Single changes to a minibinder against a YaeQ family protein

The binder covered an exposed stretch of β-strands and adjoining loops on its target, a YaeQ family protein. This surface mixed hydrophobic and small polar side chains, with charged groups around its edges. The helical, 78-residue binder lay against it with its first two helices and the loop after them. All structures and effects on binding described here were computed, and none was measured in a laboratory.

Target sequence: MALKATIFKSKVQIADMDRDYYAEHQLTLARHPSETDERMMVRLLAFAHNAADSLEFTRGLSSDEEADLWQKNLSGEIDLWIEVGLPTEERLRKASNRAARVLVYSYGRRTAPVWWHKLESPLARFDNLRVYHLAAEATEQLAAMAERNMDFSITIQDGHIWLADGTNNAEITPEIWK

Starting binder sequence: MKWIEILAKFILKKFKKLAKKNDKKNMEKILKFIEQFIKFMKKNDKYSEKAIKLIKKLMKKLQKIFKKFLKKNKKKNN

Backbone model:
């Protein structure tokens, strides 16, 4: 009795003025049965924040060896490895050794600060690792906007991310922890 | 609705900066993006006619700036 992922579709119009990246993407997000709407929407946010034609969602939670998202070059080398949630030190050490760049999008009102307190020192030596934190208010608003068919206008300027569906919006300013 | 006004302001400011930098390629990307965004809004019933009109007005402003940019670059190439 294997539980099936729920398929979400999202057309995103991205204007990233920090990177001069302006594009439309049609996304398919498979929400694993153990995955919340909040985590799925943080994956969507991470996609938009780093959008590129070669950036892709992976099997994520169903694979120990895959990032949540990654970008590979033509040689199959991993240029960008993205983690969502609160990965272990060992997982981040392996990611930092395998990819040119590693990003973490941490969230969780009480759990993320405890996690970071434990990991900040051990992870300090990884120069290719960036750790973001998303405020609970932002990730809760993102979760509330999740729909099976959801289209967004996403604007990025000066580190501020604005995500809107026409009636509702979320403002996300990722905090830099590392 | 407030969001559309913010987007329009950011895009216009960015477009003017690109013109000063002579960055024609990224100016063209923004023009194409706004054209696509208008189509996107028209297909989505969550966007009011007022919102669509505001972005159409932005497009006219960008096209005017781009026309001036092209004329200035023709003079420099002579």
């Amino acid at each position: 009795m294997a539980l099936k992922a729920t398929i979400f579709k999202s057309k995103v119009q991205i204007a990233d003025m920090d990177r001069d990246y302006y594009a439309e993407h049609q996304l398919t997000l498979a929400r694993h049965p153990s995955e919340t709407d909040e985590r799925m929407m943080v994956r969507l946010l991470a996609f938009a924040h780093n959008a590129a034609d070669s950036l892709e969602f992976t099997r994520g939670l169903s694979s120990d060896e895959e990032a949540d998202l990654w970008q590979k070059n033509l040689s199959g080398e991993i240029d960008l490895w993205i983690e969502v949630g609160l990965p272990t030190e060992e997982r981040l050490r392996k990611a930092s050794n395998r990819a040119a760049r590693v990003l973490v999008y941490s969230y969780g009102r009480r759990t993320a600060p405890v996690w970071w307190h434990k990991l900040e020192s051990p992870l300090a030596r990884f120069d290719n690792l960036r750790v973001y934190h998303l405020a609970a208010e932002a990730t809760e608003q993102l979760a509330a906007m999740a729909e099976r068919n959801m289209d967004f206008s996403i604007t990025i300027q000066d580190g501020h991310i604005w995500l809107a569906d026409g009636t509702n919006n979320a403002e996300i300013t990722p905090e830099i922890w590392k | 609705m407030k969001w559309i006004e913010i987007l329009a302001k950011f895009i216009l400011k960015k477009f003017k900066k690109l013109a000063k930098k002579n960055d024609k390629k990224n100016m063209e990307k923004i023009l194409k993006f706004i054209e696509q965004f208008i189509k996107f809004m028209k297909k989505n019933d969550k966007y009011s006619e007022k919102a669509i009109k505001l972005i159409k007005k932005l497009m006219k402003k960008l096209q005017k700036i781009f026309k001036k940019f092209l004329k200035k670059n023709k003079k420099k190439n002579n």

Each mutant carried one change and was compared with the current lead, initially the starting design. Residues belong to the binder unless identified as the target's.

Mutant 1. K29Y replaced a helix 2 lysine that only grazed target D20 and Y22. The mutant was predicted to be a far looser binder than the current lead. It had no reliable placement on the target, so its contacts could not be read. A rigid ring may have been harder to accommodate at this edge than a flexible lysine.

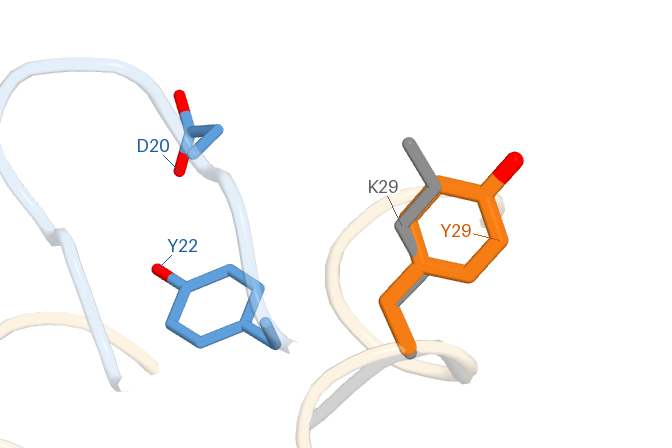
K29Y laid onto the earlier design's pose near target D20 and Y22, with the old side chain gray, the new one orange and target residues blue. In every panel, a dashed line is a polar contact in that particular model; the text counts only contacts that most of the models share.

Mutant 2. N26T altered a helix 2 asparagine that rested against target D20. Modelled binding strengthened, and the mutant became the current lead. Threonine rested against the same residue, so the contacts did not explain the gain. Its compact, branched shape may simply have fitted better.

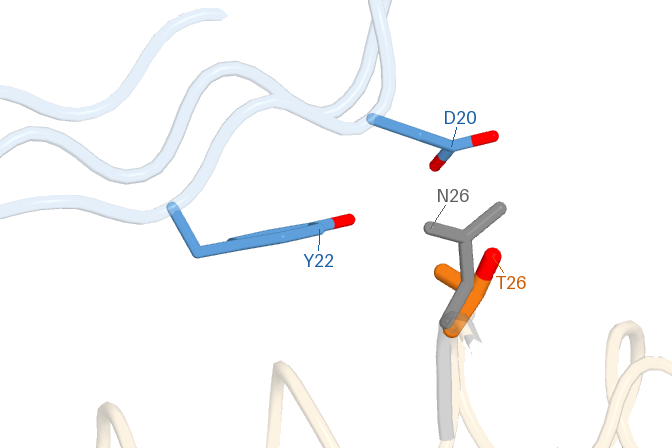
N26T beside target D20 and Y22.

Mutant 3. Q36I replaced a helix 2 glutamine in marginal contact with target Q13. With this change, the binder was expected to bind much less tightly. Isoleucine packed against target Q13 and K29 reached target Y22, but W3, F33 and F37 lost their packing on target S153, Y22 and Q13, respectively. The new contact apparently came at the expense of the aromatic side chains' fit.

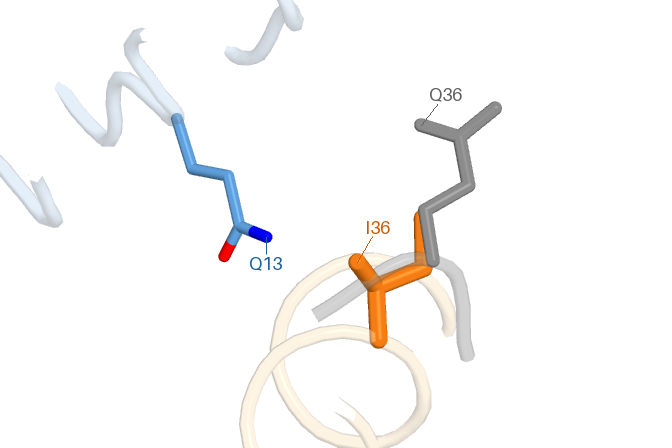
Q36I beside target Q13.

Mutant 4. I11Q changed a helix 1 isoleucine that lay against target M17. The prediction was a sharp reduction in binding, and no dependable pose emerged. Methionine favors nonpolar neighbors, and a polar amide was probably a poor substitute for the hydrocarbon covering it.

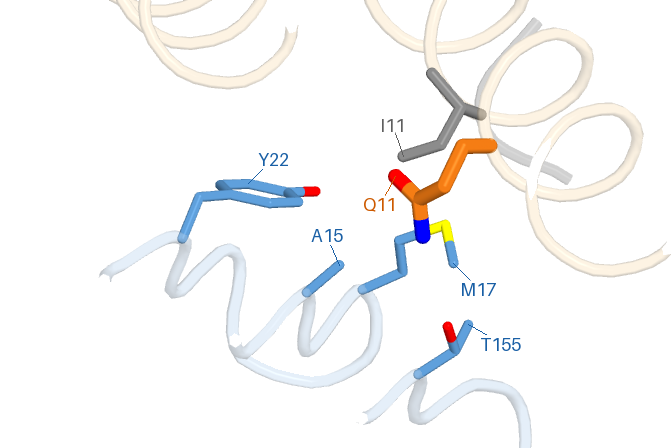
I11Q laid onto the earlier design's pose, with target A15, M17, Y22 and T155.

Mutant 5. F40Q removed a helix 2 ring that packed against target K11, Q13, D151 and F152. Predicted binding was far looser than in the current lead. Glutamine touched only target D151, to which it hydrogen-bonded, and F37 lost its packing on target Q13. The hydrogen bond seemingly could not repay the loss of a broad ring, which can cover the carbon portions of even polar side chains.

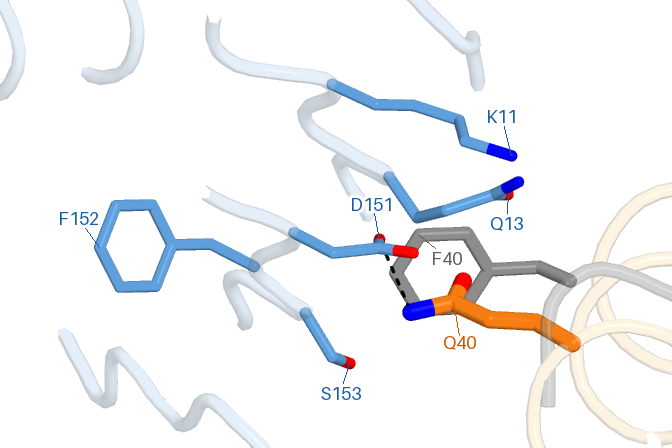
F40Q among target K11, Q13, D151, F152 and S153.

Mutant 6. F33I replaced the helix 2 phenylalanine that spanned target Q13, I14, A15 and Y22. Modelled binding weakened greatly, and the binder could not be placed with confidence. Because isoleucine is also hydrophobic, the result suggested that the size and flat shape of the ring mattered here.

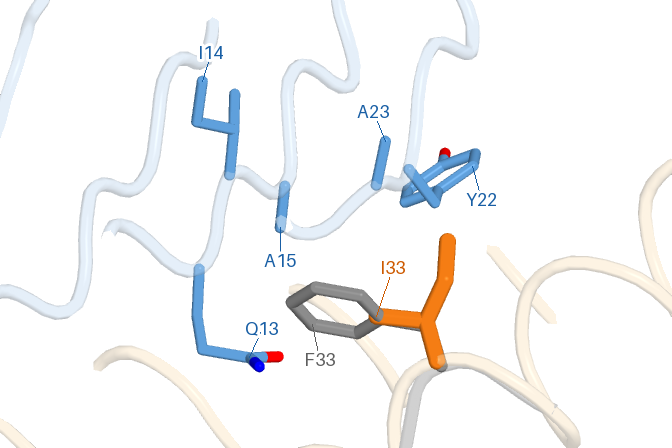
F33I laid onto the earlier design's pose, with target Q13, I14, A15, Y22 and A23.

Mutant 7. K46A shortened a lysine in the loop after helix 2, which formed salt bridges with target E147 and D165 and touched target G166 and T167. The mutant was expected to bind less tightly. Alanine kept only the contact with target T167. Elsewhere, W3 gained packing on target N169, and T26 and K29 on target Y22, while W3, F33 and F37 lost packing on target S153, Y22 and Q13, respectively. Losing a polar side chain beside this acidic loop may have shifted the whole binder.

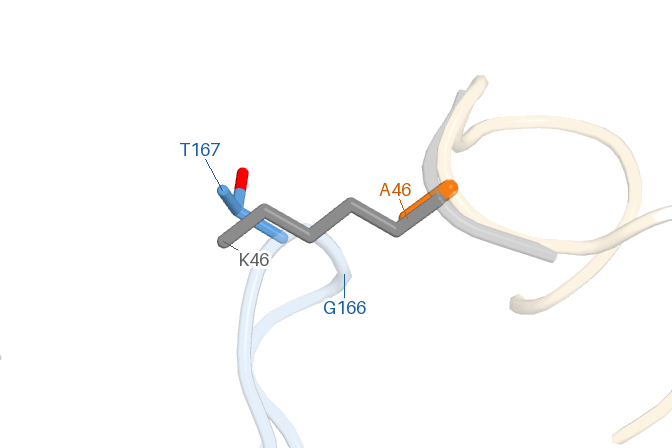
K46A beside target G166 and T167, with the old binder laid onto the new pose.

Mutant 8. T26S removed a methyl group from the threonine that rested on target D20. The model indicated a large loss of binding and gave no trustworthy pose. Since both asparagine and threonine had supported a complex, serine may have been too small to fill this space.

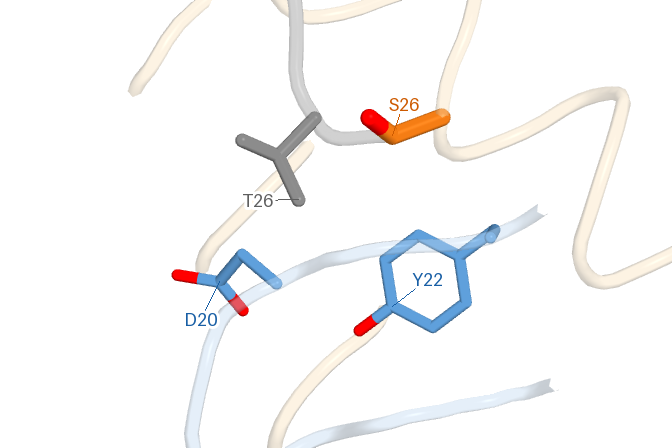
T26S beside target D20 and Y22.

Mutant 9. K14N replaced a helix 1 lysine that packed on target M17, hydrogen-bonded to its backbone and formed a salt bridge with target D20. This mutant was likely a far looser binder than the current lead, according to the prediction, and its position on the target was unresolved. Short, neutral asparagine presumably could neither cover the methionine nor pair with the carboxylate's charge.

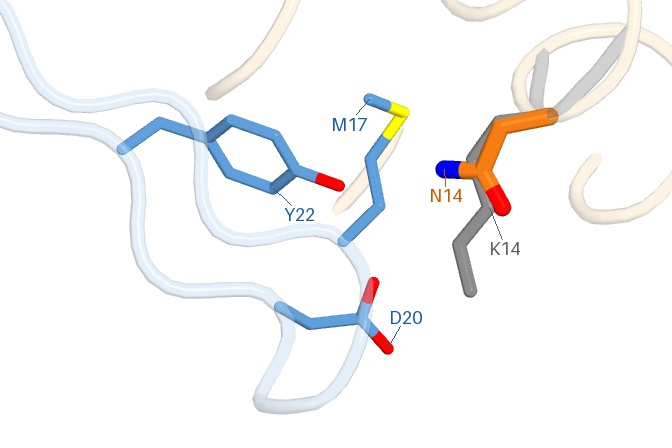
K14N laid onto the earlier design's pose, with target M17, D20 and Y22.

Mutant 10. K14R exchanged the same lysine, with its contacts to target M17 and D20, for arginine. Predicted binding strengthened, and the change joined N26T in the current lead. Arginine kept the packing and the salt bridge but not the backbone hydrogen bond. I11 gained packing on target Y22, while K46 left target T167. Length and positive charge appeared to be the main requirements, and the broad guanidinium group may have engaged the aspartate better.

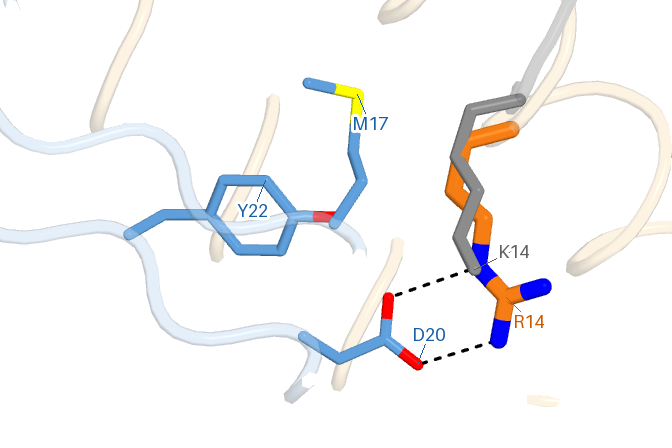
K14R with target M17, D20 and Y22.

Mutant 11. W3Y replaced a helix 1 tryptophan that, in the current lead, packed on target S153 and A164. With tyrosine, the binder was expected to bind more tightly, and this change was also carried forward. Tyrosine hydrogen-bonded to the backbone of target S153, I154 and T155 and to the S153 and T155 side chains. Its ring packed on target S153, T155, W162 and A164. A hydroxyl-bearing ring probably suited this partly polar strand well enough to outweigh the accompanying loss of the salt bridge from K46 to target D165.

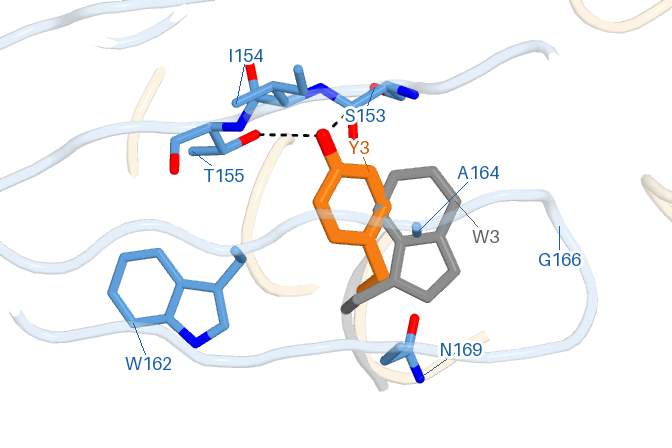
W3Y among target S153, I154, T155, W162, A164, G166 and N169.

Mutant 12. F33Q put glutamine in place of the ring that now covered target Q13, I14, A15, Y22 and A23. The predicted effect was a steep drop in binding. The binder adopted a different pose, in which glutamine packed on target M17 and hydrogen-bonded to its backbone and to target D18 and Q157. Together with F33I, this suggested that the ring anchored the original pose.

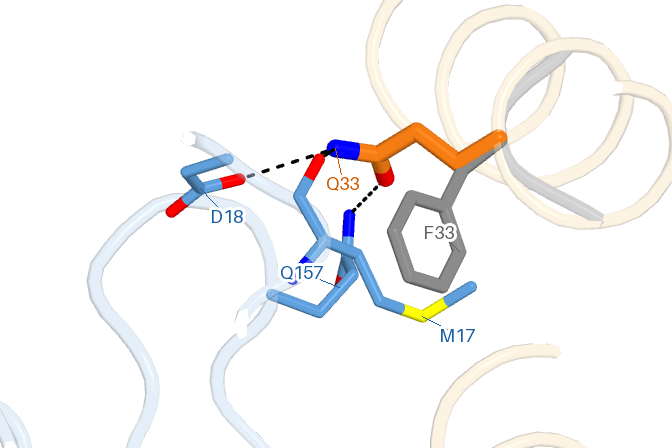
F33Q with target M17, D18 and Q157, with the old binder laid onto the new pose.

Mutant 13. K43E reversed the charge of a helix 2 lysine that had no persistent target contact. Predicted binding was on par with the current lead, which was retained. Glutamate only brushed target K11, while Q36 gained packing on target E24 and I11 lost it on target M17. The opposite charges were probably too loosely associated to matter.

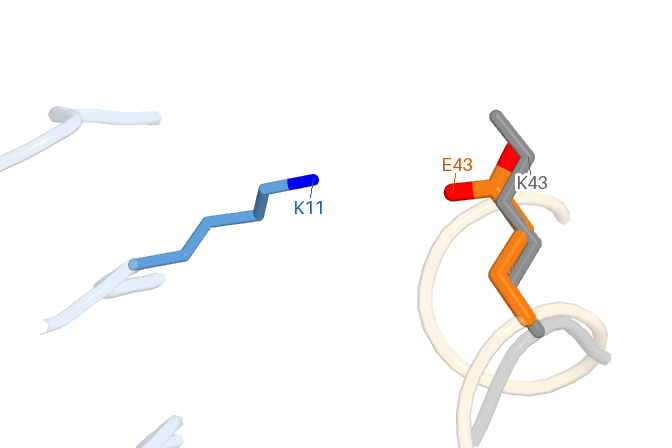
K43E near target K11.

Mutant 14. N73H altered a helix 3 asparagine that made no lasting contact with the target. Modelled binding remained essentially unchanged, and the change was not kept. Histidine made no steady contact either, consistent with a position outside the interface.

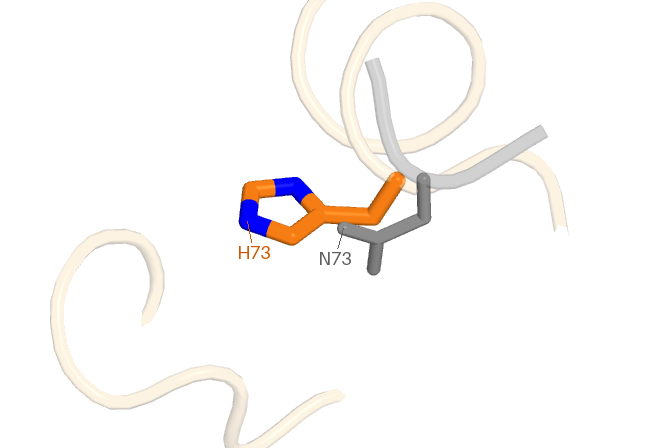
N73H, with no target residue close enough to be drawn.

Mutant 15. L18F enlarged a helix 1 leucine that lightly touched target D20. The mutant was expected to bind far less tightly. The ring packed on target D20, T26 gained packing on target Y22, and F40 on target S153 and D165. However, Y3 lost its packing on target S153 and its hydrogen bonds to the backbone of target I154 and T155. Extra bulk at one end of the helix may have levered the other end out of position.

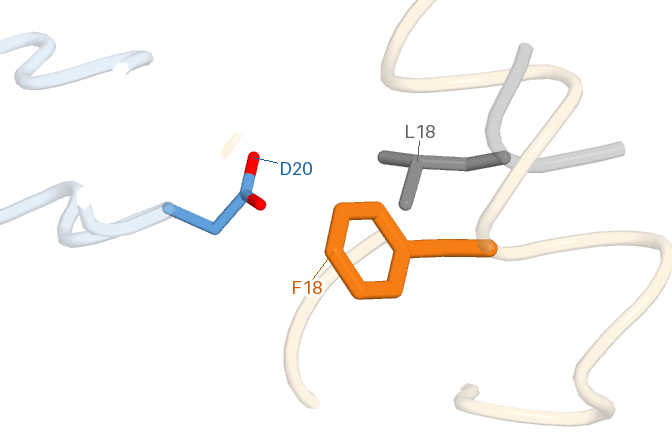
L18F beside target D20.

Mutant 16. K46N changed the loop lysine, which by now packed only on target G166. The model predicted no real effect on binding, and the current lead stood. Asparagine kept that contact and hydrogen-bonded to the backbone of target D165. Unlike alanine, it offered a polar group, although the comparison was imperfect because the lysine's salt bridges had already disappeared in this background.

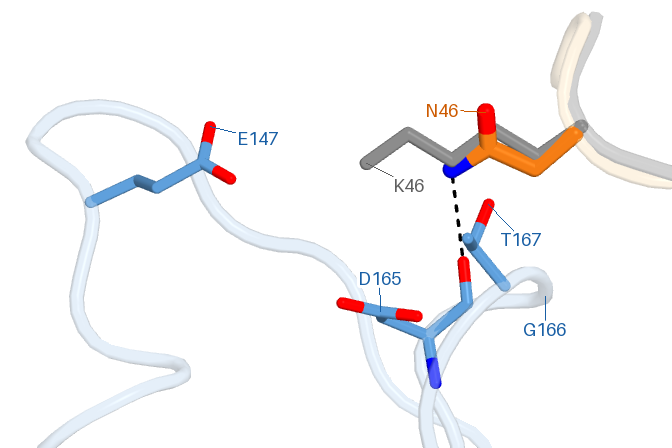
K46N with target E147, D165, G166 and T167.

Mutant 17. F37H replaced a helix 2 phenylalanine that packed on target Q13 and S153. Predicted binding matched that of the current lead, and the change was not adopted. Histidine still packed on target Q13 and hydrogen-bonded to target S153. Y3 gained packing on target I154 and Q36 on target E24, while F40 left target K11. A smaller, polar ring seemed an even trade between these polar neighbors.

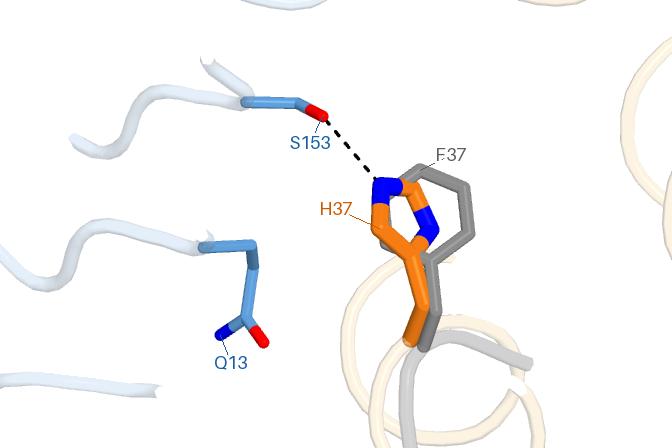
F37H with target Q13 and S153.

The best design was mutant 11, which combined N26T, K14R and W3Y. It was predicted to bind far better than the starting design, through a confidently modelled interface.

Final binder sequence: MKYIEILAKFILKRFKKLAKKNDKKTMEKILKFIEQFIKFMKKNDKYSEKAIKLIKKLMKKLQKIFKKFLKKNKKKNN

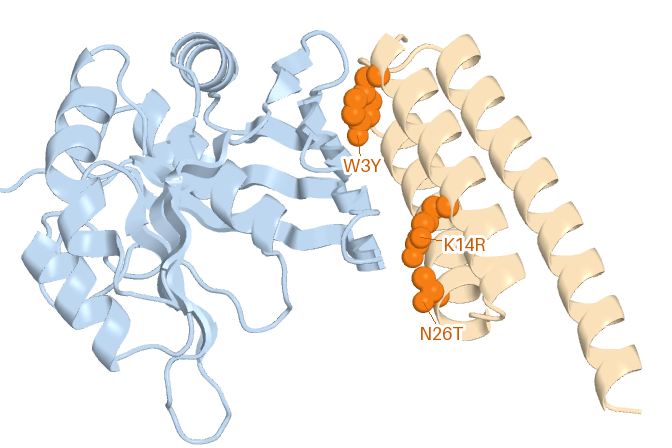
The whole final complex, with the target pale blue, the binder pale orange and side chains that differ from the start as orange spheres.

The predictions favored aromatic rings lying across the target's strands: phenylalanine at binder position 33 over target Q13 to A15, Y22 and A23, and at position 40 over target K11, Q13 and D151. Position 37 accepted phenylalanine or histidine. At position 3, they favored tyrosine, which combined packing with hydrogen bonds along target S153 to T155. Around target M17, D20 and Y22, they preferred a hydrophobic residue at position 11, a long cation at 14 (arginine over lysine) and threonine at 26. I6, L7, F10, I30 and Y47 also contacted the target but were not varied.

The predictions disfavored replacing F33, F40 or I11 with glutamine, shrinking positions 14, 26 or 33, and placing large or branched hydrophobic groups at the marginal positions 18, 29 and 36. Position 46 tolerated a polar substitute, whereas alanine was unfavorable, and the changes at 43 and 73 made little difference. New contacts were of no predicted benefit when the anchoring aromatic residues lost their fit.